The target is a dynein light chain from Streptophyta.

Target sequence: MATSSSEMQSPVMAMPTMDREAFLKMAKYPLVKHSDMVEEVRLEAVEMVITAIEKHGTNYELGARNIKDIMDKKFGGPWHCVIGEYFAFHITHEVKTFLYMFASGCHAIILWKG

Starting binder sequence: QSYDEQVEALSRYVKRVLGLPDDSRDMRRFRTFIERYVLAVERGEMKPATELPSADQLRLYLEILRAQ

In silico complex, binder last:
């Protein structure tokens, strides 16, 4: 047996082996990557993001507009929203108003006030 | 052991096994899933896996990711 463990010595984590149903559930699970919102606001914002994405699907611009409009009405504006599959960003935001999450497969969402 | 190191290492494994271009949409699909997994492990929501998926398993995952 060849010694091929050099790639396994680094900080490589293994990945789970899953059946189709389990993998699909994990791939669609909404997951907050980073937020400074207080818990109550964060949970409401996450629900609004999930609802908007379910409603508008791959119409990313309309989904982002919908999220911004709802947040403006509920919490006072101006809010801003970006939806994409992979992007870098650097923003300045009001304290306790930032949310960066994944939803609906490979969607990434940032939401902030400023 | 850092979040970024784990994501990059797993992404490199997937890229190598499936032969995917670096800036492909398929790599972006996988990277997003990898980030979910690494976050879940870091938060104690999942146990770390102990082995890497086979090429056949990765192709199944990609098929599912493409359907979303």
């Amino acid at each position: 047996m060849a010694t091929s463990s050099s790639e396994m010595q680094s900080p490589v984590m293994a990945m789970p082996t899953m059946d189709r149903e389990a993998f699909l559930k994990m791939a669609k699970y909404p997951l907050v990557k980073h937020s400074d919102m207080v818990e109550e606001v964060r949970l409401e914002a996450v629900e609004m993001v999930i609802t908007a994405i379910e409603k508008h699907g791959t119409n990313y611009e309309l989904g982002a507009r919908n999220i911004k409009d709802i947040m403006d009405k509920k919490f006072g504006g101006p809010w801003h929203c970006v939806i994409g599959e992979y992007f870098a960003f650097h923003i300045t935001h009001e304290v306790k108003t930032f949310l960066y999450m994944f939803a609906s497969g490979c969607h990434a969402i940032i939401l902030w006030k400023g | 052991q850092s979040y970024d190191e784990q994501v990059e290492a797993l992404s490199r494994y997937v890229k190598r096994v499936l032969g995917l271009p670096d800036d492909s949409r398929d790599m972006r699909r996988f990277r997003t899933f990898i980030e979910r997994y690494v976050l879940a492990v870091e938060r104690g929501e999942m146990k770390p896996a102990t082995e890497l998926p086979s090429a056949d398993q990765l192709r199944l995952y990609l098929e599912i990711l493409r359907a979303q």

All structures and binding outcomes here were estimated by computation, and none has been measured.

The first variant was F33R, and its predicted affinity fell steeply from that of the template, the best design so far. F33, on the binder's second helix, had rested against target M15, F23, M26 and A27. With arginine there, the binder could not be placed reliably. That patch is nonpolar, so it probably had no way to accommodate a buried charge.

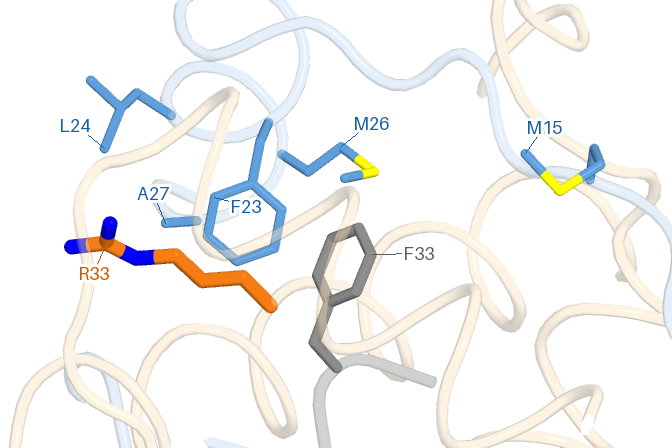
F33R near target M15, F23, M26 and A27, with the old side chain in gray, the new one in orange and target residues in blue. The close-ups each come from a single predicted structure, whose polar contacts are dashed; the text counts only contacts that most of the models share.

The computed verdict on R36D was greatly reduced binding. From helix 2, R36 had lain along target M26, A27, L31 and F102 and hydrogen-bonded to the backbone of target A27, Y29 and G105. The aspartate variant had no dependable pose. Arginine offers a long stem and several hydrogen-bond donors, and a short acid likely could replace neither.

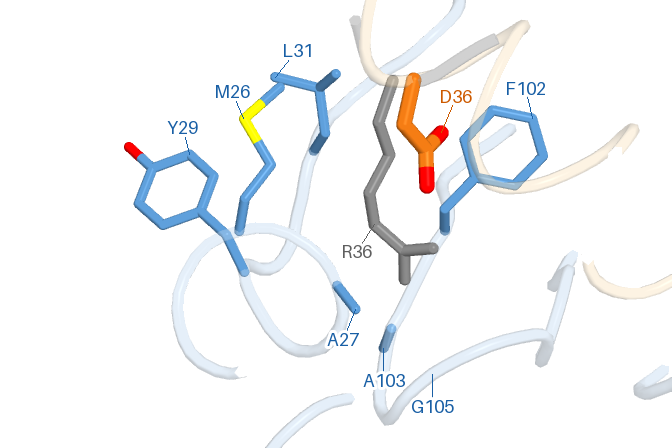
R36D laid onto the earlier design's pose, with target M26, A27, Y29, L31, F102 and G105.

In our computational screen, L52E was predicted to strengthen binding substantially. L52, in the loop between binder helices 2 and 3, had touched only target A14. Glutamate kept that contact and added a hydrogen bond to the backbone of target M15, while binder V14 and F30 also came against M15, and binder Y37 and A49 left it. A polar side chain may suit this spot because the target loop presents backbone groups that leucine's side chain cannot pair with. L52E was carried into the template.

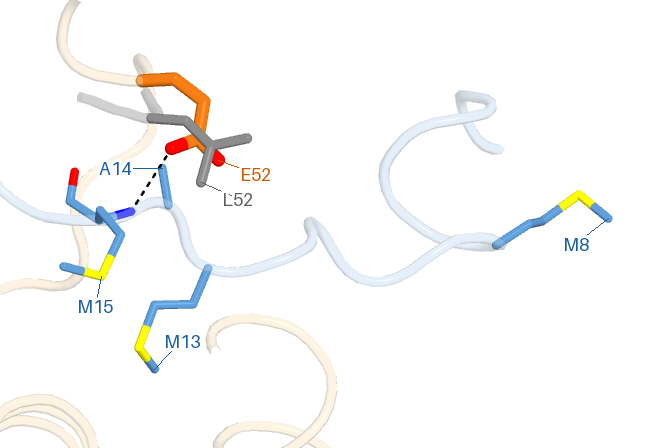
L52E beside target M13, A14 and M15.

With Y37A, predicted binding went down sharply. The helix 2 tyrosine had contacted target M13 and P16 and hydrogen-bonded to the backbone of target A14, whereas alanine hardly reached the loop. Binder V14 and I34 also lost target M15, and binder F33 lost target P16. The ring and its hydroxyl probably helped hold this stretch of the target against the binder.

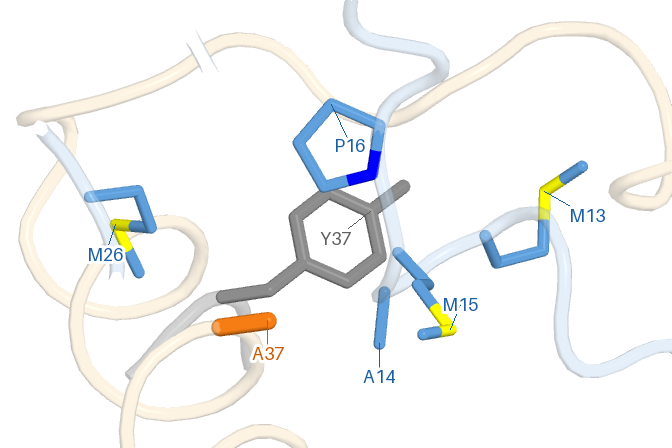
Y37A with target M13, A14, M15, P16 and M26.

For R29V+Y61N, the affinity prediction was a decline from the template. On helix 2, R29 had no consistent partner, and valine picked up target C106. On helix 3, asparagine still met target F23 but lacked Y61's hydrogen bonds to the backbone of target P16 and M18. Binder Q57 lost its bond to M18 too. Asparagine's shorter reach is a plausible cause, although the edits were not tested apart.

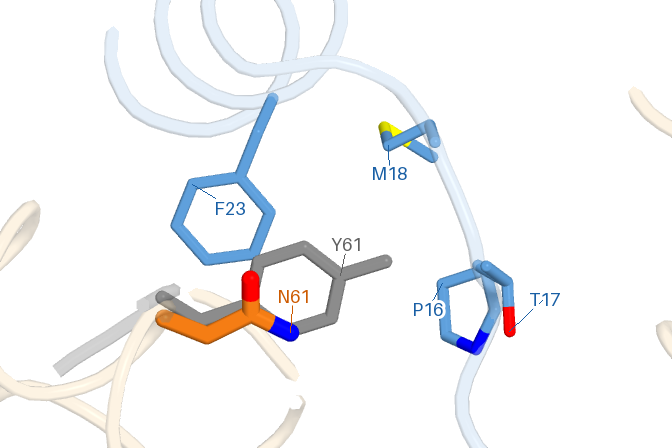
Y61N with target P16, T17, M18 and F23.

The modelled verdict on T32I+E52N was improved binding. Isoleucine on helix 2 met the same target residues as threonine had, F102 and C106. Asparagine in the loop kept both the contact with target A14 and the hydrogen bond to the backbone of target M15, so that bond did not need a charge. Isoleucine may better match its nonpolar neighbours, but with the partners unchanged, neither edit could be given the credit. Both joined the template.

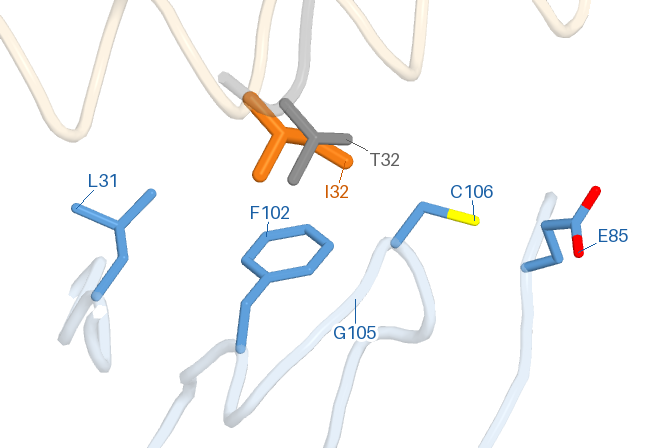
T32I with target L31, E85, F102, G105 and C106.

The screen predicted that Q6N would leave binding about unchanged. On helix 1, glutamine and the shorter asparagine both leaned on target M13, which suggests that the exact length of this amide side chain mattered little. The template kept Q6.

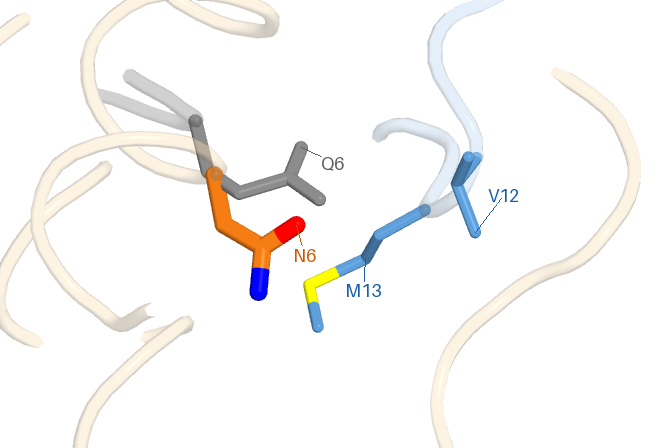
Q6N next to target V12 and M13.

Under E51V+P53F, expected binding dropped a long way. Both positions lie in the binder loop before helix 3, and residue 51 only grazed the target as either glutamate or valine. P53 had touched target M15, and phenylalanine extended this to target P16 and T17, but binder F33 lost P16 and binder Q57 lost its hydrogen bond to target M18. Proline may have held the loop in a useful shape, though a cost from valine could not be excluded.

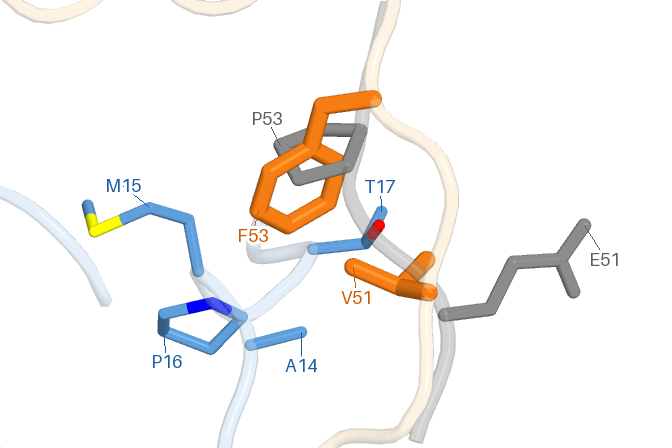
E51V+P53F with target A14, M15, P16 and T17.

L10W+A49F brought a large decline in predicted affinity. L10 on helix 1 had nestled against target M13, A14 and M15, while A49 in the loop had touched target A14 and P16 and shared a backbone-to-backbone hydrogen bond with A14. In the variant the pose shifted: tryptophan met target M1, phenylalanine met target T17 and M18, and the backbone bond was gone. One or both rings were probably too large for the space around the target loop.

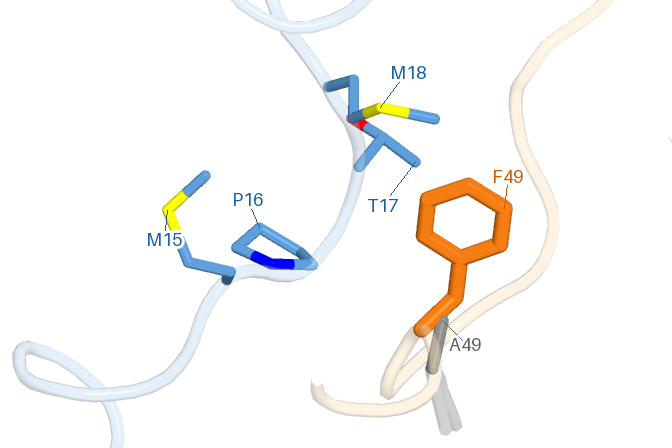
A49F, with the old binder laid onto the new pose, near target M15, P16, T17 and M18.

For F33A+I64T, the computed verdict was reduced binding. F33 had reached target M15, P16, F23, M26 and A27, and alanine only brushed the last three. Threonine on helix 3 retained I64's partners, target R20, F23 and L24, though with less nonpolar surface. A gap left by the missing ring would agree with F33R in pointing to a need for hydrophobic bulk at position 33, but I64T may have contributed.

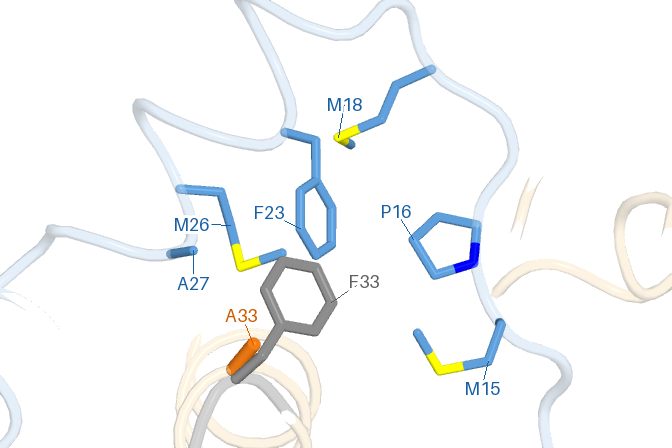
F33A with target M15, P16, M18, F23, M26 and A27.

In the computational screen, F30L+F33D was predicted to weaken binding severely. Both helix 2 phenylalanines had touched target M15, with F33 also covering the nonpolar patch around target F23 and M26. No trustworthy pose emerged for the variant. As with F33R, a charge facing that patch was the likely problem, and the effect of the milder F30L could not be separated out.

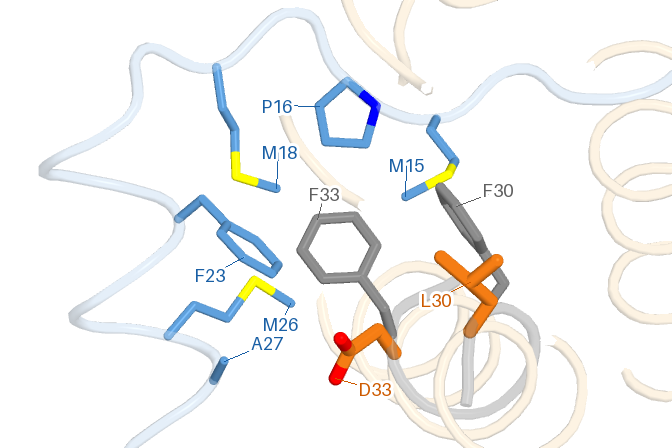
F30L+F33D with target M15, P16, M18, F23, M26 and A27.

Predicted binding went down with E35K+P53H. E35 on helix 2 had lain against the target strand at L31 and K33, forming a salt bridge with K33. Lysine gave up both for target F102, possibly repelled by the like charge. Histidine in the binder loop touched target M15, P16 and T17 and hydrogen-bonded to the backbone of M15 and P16, while binder R36 lost its bond to target G105. Losing the salt bridge, the proline's rigidity or both may have outweighed the new contacts.

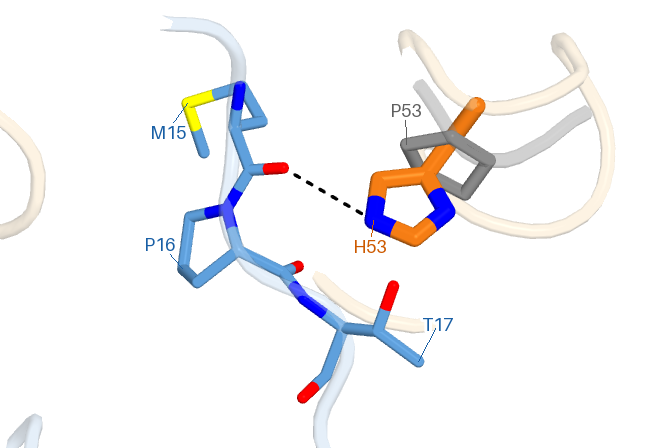
P53H with target M15, P16 and T17.

The affinity prediction for E51F showed no real departure from the template. Like glutamate, phenylalanine at this loop position only skimmed target A14, M15 and T17. Tolerance of such a different side chain suggests a peripheral site, and hints that P53F was the costlier half of E51V+P53F. The template retained E51.

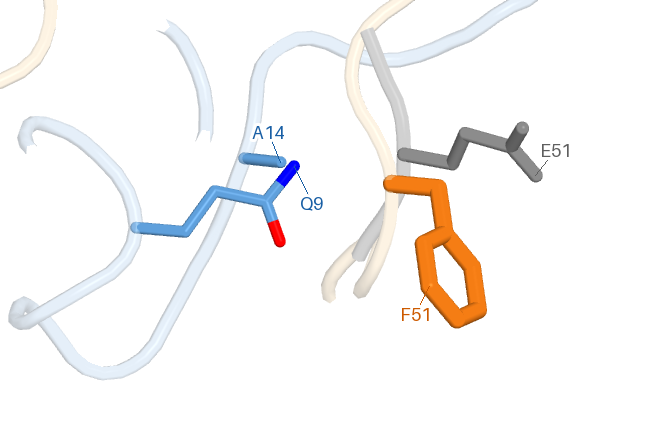
E51F near target Q9 and A14.

The modelled verdict on V38F+E45V was much reduced binding. On helix 2, phenylalanine made firm contact with target M13, which V38 had scarcely reached. In the following loop, E45 had been at the fringe of target Y29, and valine had no regular partner. Elsewhere, binder Q6 lost target M13, binder Y13 lost target M15, and the salt bridge from binder R28 to target E85 disappeared. The ring might have crowded the target loop, but the contacts did not clearly explain so large a drop.

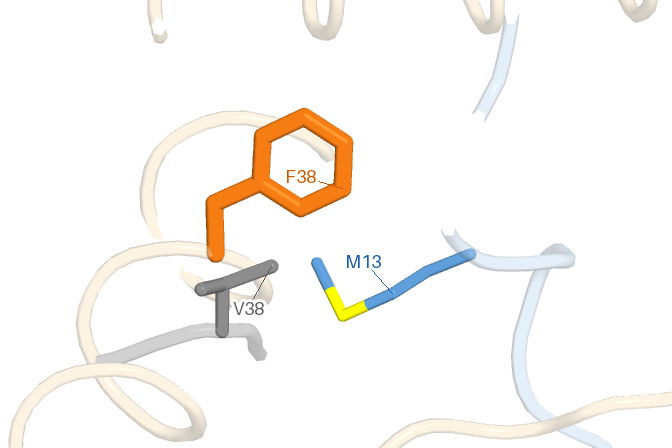
V38F beside target M13.

Our screen predicted E35F to weaken binding greatly. Phenylalanine still lay against target L31 and K33 but could not form the salt bridge with K33, and binder R28 also lost its bridge to target E85. Together with E35K+P53H, this suggests that position 35 needed its negative charge, and that merely covering the strand was not enough.

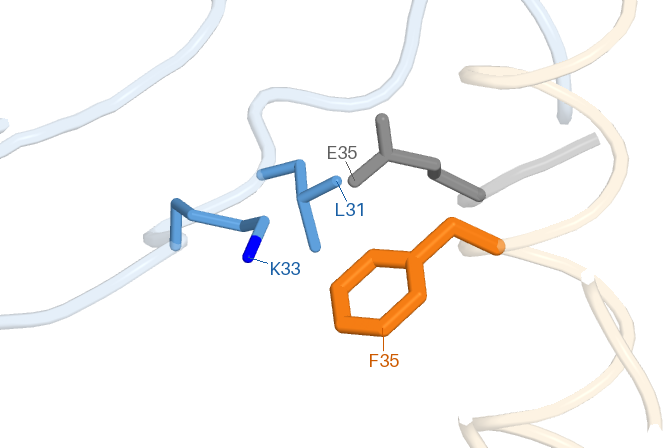
E35F with target L31 and K33.

With Q6M+L60E, expected binding fell markedly. Methionine on helix 1 touched target M13, as glutamine had. On helix 3, L60 had hardly met target R20, and glutamate formed a salt bridge with it, while binder E35 lost contact with target L31. The contacts did not account for the loss. An exposed salt bridge often adds little, and removing leucine may have disturbed the binder's own packing, but neither edit was tested alone.

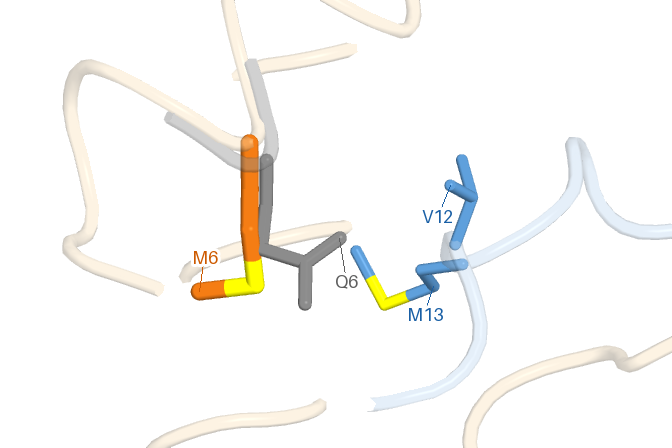
Q6M next to target V12 and M13.

The best design overall came from T32I+E52N and differed from the start by T32I+L52N. It was predicted to bind far better than the starting binder, with a confidently modelled interface.

Final binder sequence: QSYDEQVEALSRYVKRVLGLPDDSRDMRRFRIFIERYVLAVERGEMKPATENPSADQLRLYLEILRAQ

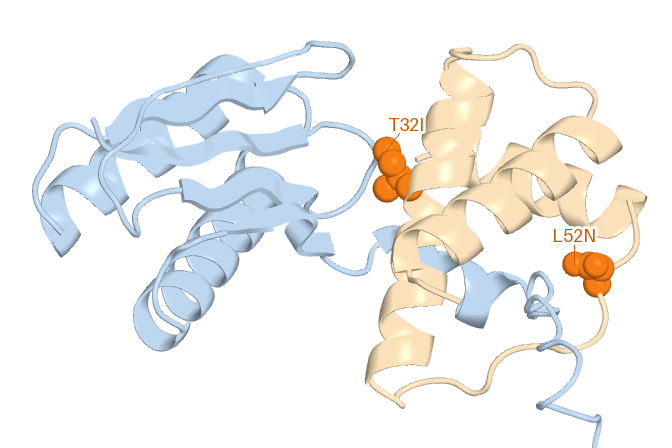
The final complex, with the target in pale blue, the binder in pale orange and the side chains that differ from the start as orange spheres.

The predictions favored a binder anchored by helix 2: a large hydrophobic side chain at 33 against target M15, F23, M26 and A27, arginine at 36 to reach the backbone of target A27, Y29 and G105, an acid at 35 facing target K33, and tyrosine at 37 against target M13 to P16. They also favored hydrogen bonds to the backbone of that target loop, most clearly from a polar residue at binder position 52 to M15. With less certainty, since the edits came in pairs, they favored tyrosine at binder position 61, isoleucine at 32 against target F102 and C106, and proline at 53.

Changes to avoid, by these predictions, were a charge at binder position 33, short side chains at 36 or 37, and loss of the acid at 35. Paired edits that put aromatic rings at 10, 38, 49 or 53 also fared badly, even when they added contacts. Asparagine at 6 and phenylalanine at 51 were tolerated but brought no predicted gain.